# Mutating a nanobody against a bacterial amidase

One aspartate stands apart in this binding site on a bacterial N-acetylmuramoyl-L-alanine amidase, an enzyme that cleaves cell wall peptidoglycan. It sits on a helix, while the rest of the site is made of loops.

Target sequence: MKIGIDPGHGMANRKAGVFDPGAVHTPSHPPLFEADVVLEYGLALKERLRSGSFEVFITRQDSQTPTPLSQRAQRVKEAGSDILISLHLNASDNPAAQGVEVIYNRDNSKPLAQLIQDRLVRTTHFRDRGIKNRPELAVLKFTGPAVLIELGFISNEHDRNTLLEAEVREAINDAIVDALDEFIQSRQAIPAHMA

Starting nanobody: QVQLVESGGGSVQAGGSLRLSCAASGVIDNIVLMGWFRQAPGKQREFVAAILTVDDRTYYADSVKGRFTITRDNAKNTMYLQMDSLKPEDTAVYYCNADVVTYYGVRKEYWGQGTQVTVSS

This is the structural model for those sequences.
Amino acid sequence: MKIGIDPGHGMANRKAGVFDPGAVHTPSHPPLFEADVVLEYGLALKERLRSGSFEVFITRQDSQTPTPLSQRAQRVKEAGSDILISLHLNASDNPAAQGVEVIYNRDNSKPLAQLIQDRLVRTTHFRDRGIKNRPELAVLKFTGPAVLIELGFISNEHDRNTLLEAEVREAINDAIVDALDEFIQSRQAIPAHMA
Amino acid sequence: QVQLVESGGGSVQAGGSLRLSCAASGVIDNIVLMGWFRQAPGKQREFVAAILTVDDRTYYADSVKGRFTITRDNAKNTMYLQMDSLKPEDTAVYYCNADVVTYYGVRKEYWGQGTQVTVSS
């Protein structure tokens, strides 16, 4: 089983030769970039998955590798990945907006999205924003099971500060791996009519 | 490897306007975010406004929102801060700032030398 990890944004995401920081928290100095946070989460998730005997593809491992938004789903497919996990932070002009949500496109992804959402809410105690169907998102055009995780709001002080804690990152990534294990087991179960 | 030069500072009466410029030179292709900070005497440097090079999204401190406008001229590699409805509280040295992601993926900051803005009541 091979997992494709997609840390959102970064070099050339929207425009060739231009780094896309994603959402930004500007009152900090230096400013906090979504692209940096989700890269750190993605690299840690990769190592956690590899320790669990998964094969892993990751769309970017740094801030310099060109990773156009339009190519992410195809690169994950070309790497032979079975499941795609895209990592993002949310943002709002309203600093009180908060919580975790998991976004999916296809019906084959809805059970995975729900498993991840439930475990992340239980792990973080963030506001439960539920799962959302958004078929327009380019990365979710991957034909296997695929989700985009909005881990929390970079614009919300509580979500932001919590997500920056290394212990929380570890717990979040453990929750994602546990959800993946449960999802894969449910798809490999012997159908009752064959027993 | 990035040089930033501010201009356009000066003195103005309350209610007036000024336009600051920041010209960027050197290895400028990797600039991710350009912005303005200000520092009044005896105070900490504070964020004023920023603009992303990827899509020109803008950010403003609450104290300047609706009065200041940040823009960018890509052809000249110059950022502008239009400051309208100026108040004595806007008196400060204004610093241009650029955040860069280098070819090696290392994040760096560059600062200008500052330009004085004085708003008299």

All structures and binding outcomes here were computed, not measured. Residues are numbered sequentially along each chain, without an antibody numbering scheme.

At the start, the nanobody's R107 formed a salt bridge with that aspartate, D36. Its CDR1 covered the target's F19, P21, P31 and F33, while CDR2 ran from R14 to T26. A script chose the mutations, applying them each time to the best design so far, called the reference.

## L to F at position 52, R to D at 57, Y to N at 59 and G to R at 105

In CDR2, L52 lay against the target's P21 and V24, Y59 covered V24 and T26, and R57 hydrogen-bonded to the G22 backbone near the like-charged R14. In CDR3, G105 grazed the target's S63 and Q64.

Predicted binding was far weaker than in the reference. No reliable pose emerged, and this design alone could not show which mutation was responsible.

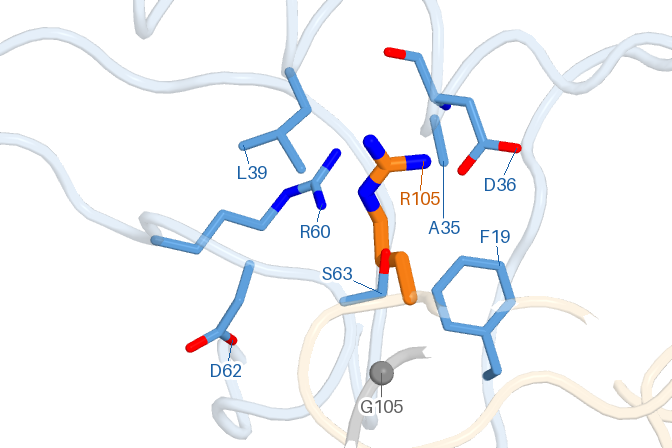
G to R at position 105, overlaid on the earlier pose near F19, D36 and S63, with the old residue gray, the new one orange and target residues blue. Throughout, dashed lines are the polar contacts of just the one model drawn; only those that persist from model to model count as bonds in the text.

## D to G at position 29

The nanobody's D29, in CDR1, only brushed the target's G17. The mutation's predicted effect on binding was negative.

Glycine made no lasting contact, although the nanobody's N30, L33 and V54 gained packing against M11, F33 and P21, respectively. These contacts do not explain the loss, but glycine may have made the loop too flexible.

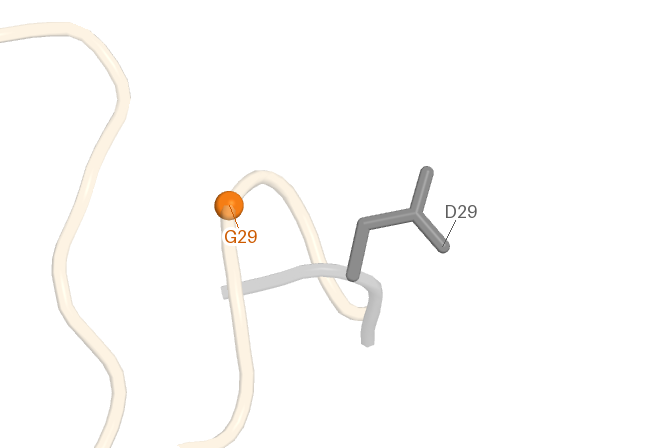
D to G at position 29, with the old binder overlaid on the new pose and no target residue near enough to draw.

## Y to G at position 59

The nanobody's Y59 rested on the target's V24 and T26. Were it to become glycine, the model indicated, the result would be a large loss of binding.

The design had no dependable pose. Removing the whole side chain probably uncovered that patch and may also have loosened the nanobody's backbone.

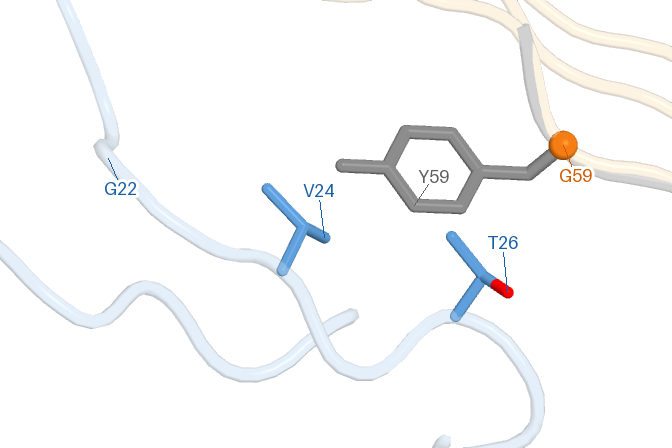
Y to G at position 59, overlaid on the earlier pose beside the target's G22, V24 and T26.

## Y to V at position 59

Here the same tyrosine over V24 and T26 gave way to a small, branched side chain. The predicted interface was about as good as the reference's.

Valine only skimmed those two residues. The nanobody's Y103 gained a backbone hydrogen bond to Q64, and its L33 lost contact with P31. The ring was apparently dispensable, perhaps because valine, unlike glycine, still supported the local structure.

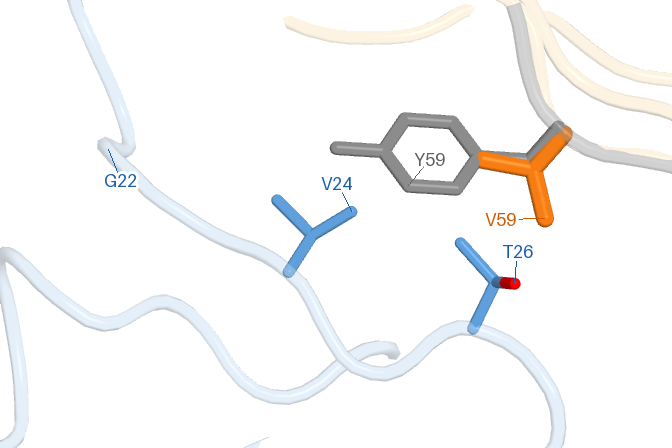
Y to V at position 59, with the target's G22, V24 and T26.

## L to F at position 52

The nanobody's L52 nestled against the target's P21 and V24. With this mutation alone, predicted engagement of the target fell sharply.

No trustworthy pose was found, suggesting that a rigid ring could not fit where leucine had. This mutation may have been enough to sink the first design, though its companions were not thereby cleared.

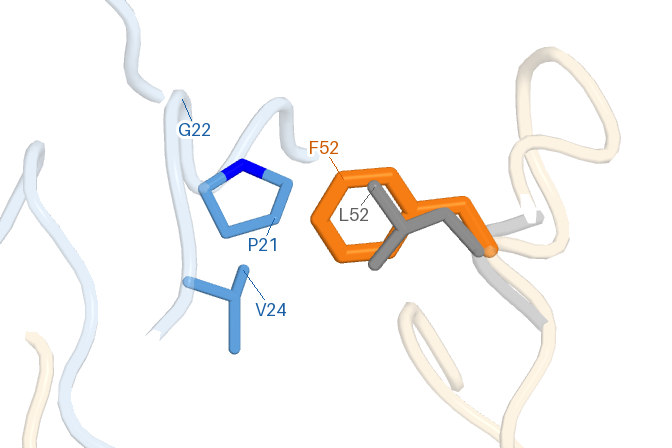
L to F at position 52, overlaid on the earlier pose near the target's P21, G22 and V24.

## V to I at position 101

V101, in CDR3, leaned on the target's F19. In the isoleucine variant, the modelled bond with the target was stronger, and this design became the reference.

I101 kept the same partner. Its extra carbon probably covered more of the aromatic ring while preserving valine's branched shape.

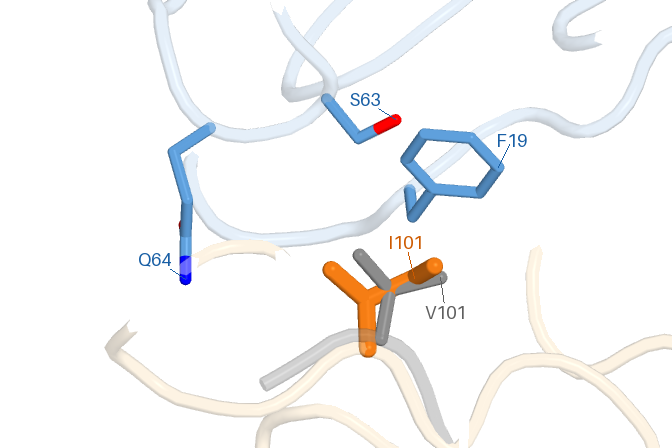
V to I at position 101, with the target's F19, S63 and Q64.

## D to Y at position 99

D99, also in CDR3, held a negative charge against the target's F33. The computed effect of tyrosine was positive, and the mutation was carried forward.

Y99 reached both P31 and F33. The nanobody's R107 gave up its contacts with those two and hydrogen-bonded to S63. An aromatic ring likely suited this nonpolar patch better than a carboxylate, which is costly to take out of water.

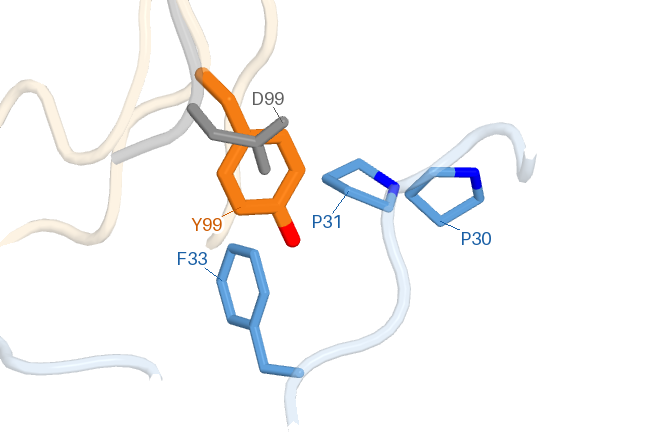
D to Y at position 99, with the target's P30, P31 and F33.

## D to S at position 29

In the current reference, the nanobody's D29 had no regular partner on the target. Swapping in serine would, by prediction, leave binding about the same, so the reference stood.

Serine also stayed clear of the target. The charge seemed unnecessary, which fits the idea that glycine's earlier cost came from flexibility.

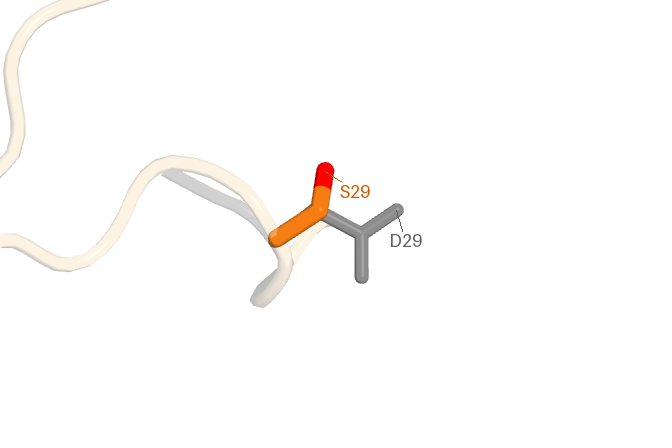
D to S at position 29, with no target residue near enough to draw.

## Y to K at position 103

Y103, in CDR3, lightly touched the target's Q64. The lysine design's interface was predicted to roughly equal the reference's.

K103 touched Q64 just as lightly, while the nanobody's L33 picked up P31 and I101 picked up F33. This position probably faced mostly solvent, where either side chain could fit.

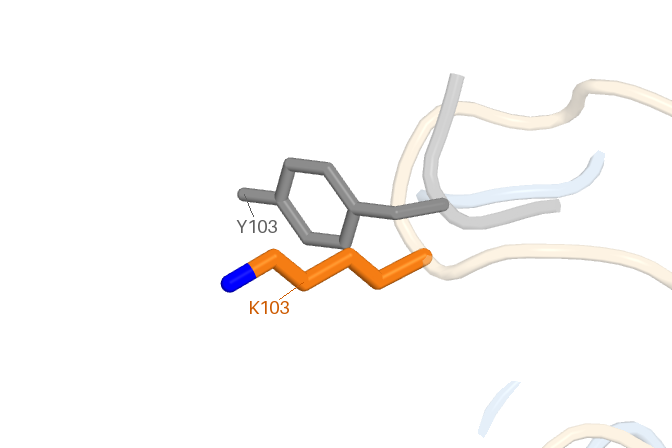
Y to K at position 103, with no target residue near enough to draw.

## I to T at position 28, Y to R at 104, V to K at 106 and K to H at 108

Of these nanobody residues, only Y104 held the target, through a backbone hydrogen bond to Q64. Modelled engagement persisted essentially unchanged, and the mutations were not kept.

R104 merely grazed Q64, the other three still had no steady contact, and I101 gained F33. These positions looked peripheral, though opposing effects could have cancelled.

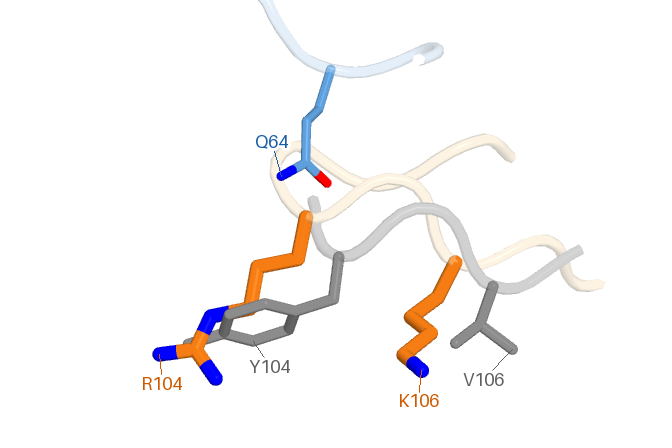
Y to R at position 104 and V to K at 106, with the target's Q64.

## D to S at position 29, Y to R at 103 and 104, and E to D at 109

The nanobody's Y103 brushed Q64, and Y104 made a backbone hydrogen bond to it. D29 had no steady partner, nor did E109, which had bonded to the target's H29 at the start. Predicted binding was stronger, and all four mutations entered the reference.

D109 restored the hydrogen bond to H29. S29 remained free, and both arginines only skimmed Q64. The nanobody's T102 gained a backbone hydrogen bond to Q64, while R107 lost its bond to S63. The shorter acid may have met the histidine more neatly, but it was never tested alone, so the gain belongs to the set.

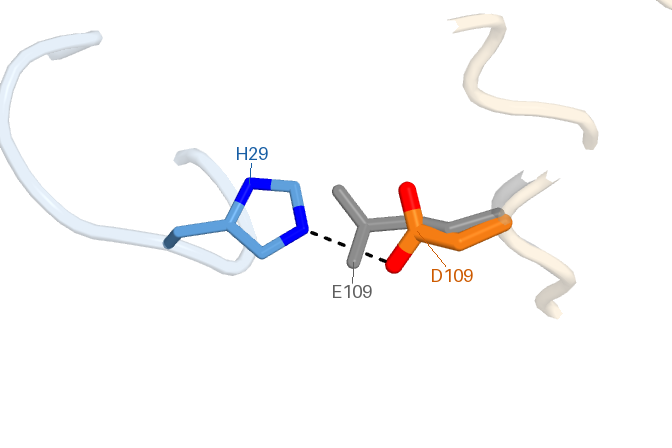
E to D at position 109, with the target's H29.

## T to A at position 102

T102, in CDR3, made a backbone hydrogen bond to the target's Q64. Alanine's predicted effect was neutral, leaving the reference in place.

A102 kept only a faint contact with Q64. Neither that bond nor the threonine hydroxyl appeared to contribute much.

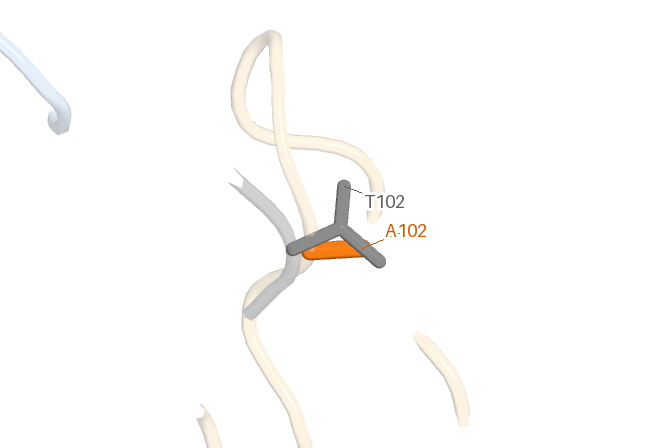
T to A at position 102, with no target residue near enough to draw.

## V to F at position 32

V32, in CDR1, sat among the target's F19, P21 and F33. Were the nanobody to take on phenylalanine here, the expected result would be a loss of binding.

F32 kept all three partners, and the nanobody's L33 and R107 gained packing. However, L52 lost P21 and V24, and V54 lost R14. The larger side chain probably propped CDR2 away from the target.

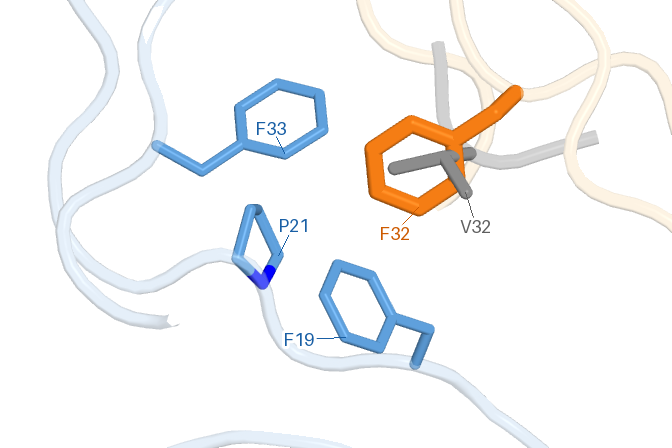
V to F at position 32, with the target's F19, P21 and F33.

## R to N at position 107

R107, in CDR3, formed the salt bridge with the target's D36. The asparagine design's predicted interface was far worse than the reference's.

N107 still hydrogen-bonded to D36, but without a positive charge. Although the nanobody's L33 gained P31, V54 and D55 lost their packing on R14, and Y59 lost V24. The long, charged arginine seems to have helped anchor the whole pose.

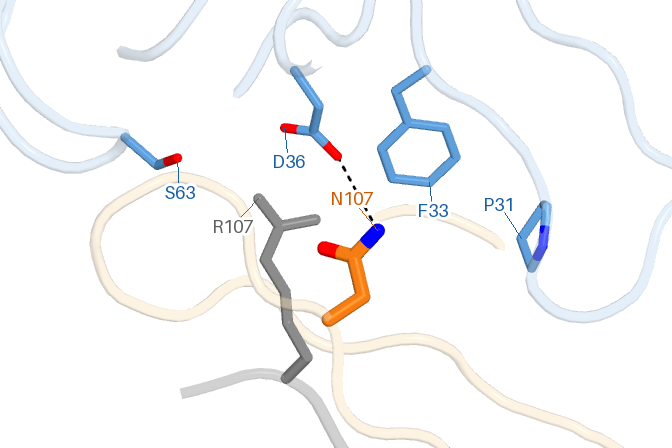
R to N at position 107, with the target's P31, F33, D36 and S63.

## V to H at position 54

V54, in CDR2, fitted against the target's R14, V18 and D20 and made a backbone hydrogen bond to K15. With histidine, computed engagement waned.

H54 retained only R14, and the neighbouring D55 lost its salt bridge to that arginine. New packing by the nanobody's L33, I101 and R103 did not compensate. The bulkier, more polar ring likely fitted this loop poorly.

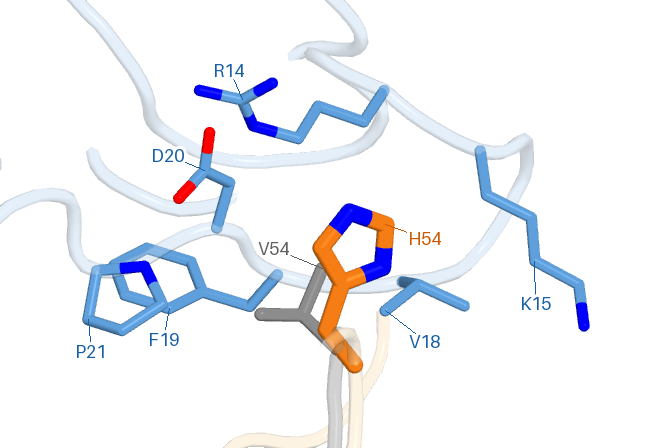
V to H at position 54, with the target's R14, K15, V18, F19, D20 and P21.

## Y to I at position 99

The nanobody's Y99 by now spanned the target's P30, P31 and F33. In the isoleucine variant, the predicted bond with the target was weaker.

I99 kept P31 and F33 but missed P30, while R107 regained its early contacts with P31 and F33. Hydrophobicity alone was apparently insufficient, and tyrosine's broad ring probably covered the prolines better.

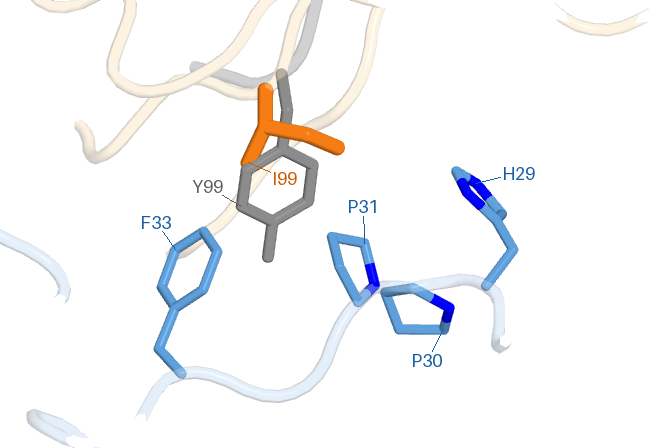
Y to I at position 99, with the target's H29, P30, P31 and F33.

## The resulting nanobody

The best design combined S29, Y99, I101, R103, R104 and D109. It was predicted to bind far better than the starting nanobody, with a confidently modelled interface.

Final sequence: QVQLVESGGGSVQAGGSLRLSCAASGVISNIVLMGWFRQAPGKQREFVAAILTVDDRTYYADSVKGRFTITRDNAKNTMYLQMDSLKPEDTAVYYCNAYVITRRGVRKDYWGQGTQVTVSS

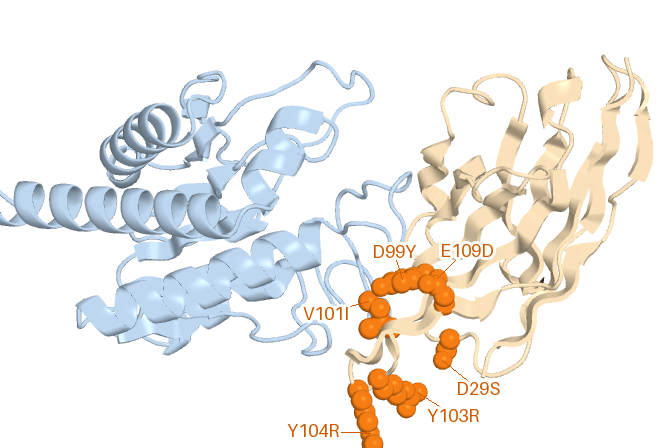
The final complex, with the target pale blue, the nanobody pale orange and side chains that differ from the start as orange spheres.

## What this target wants from a binder

The predictions favor nonpolar side chains sized to the target's loops: tyrosine at nanobody position 99 over P30, P31 and F33, and isoleucine at 101 against F19. They favor the aliphatic V32, L52 and V54 along the target's R14 to V24 stretch, where each ring tried weakened predicted binding.

Among polar contacts, the predictions favor arginine at 107 opposite the target's D36. The best design also paired D55 with the target's R14 and D109 with its H29, though neither was tested separately.

Nanobody positions 102 and 103 tolerated change, as did 28, 104, 106 and 108 as a group. Position 29 accepted serine and 59 accepted valine, but the predictions argue against glycine at either.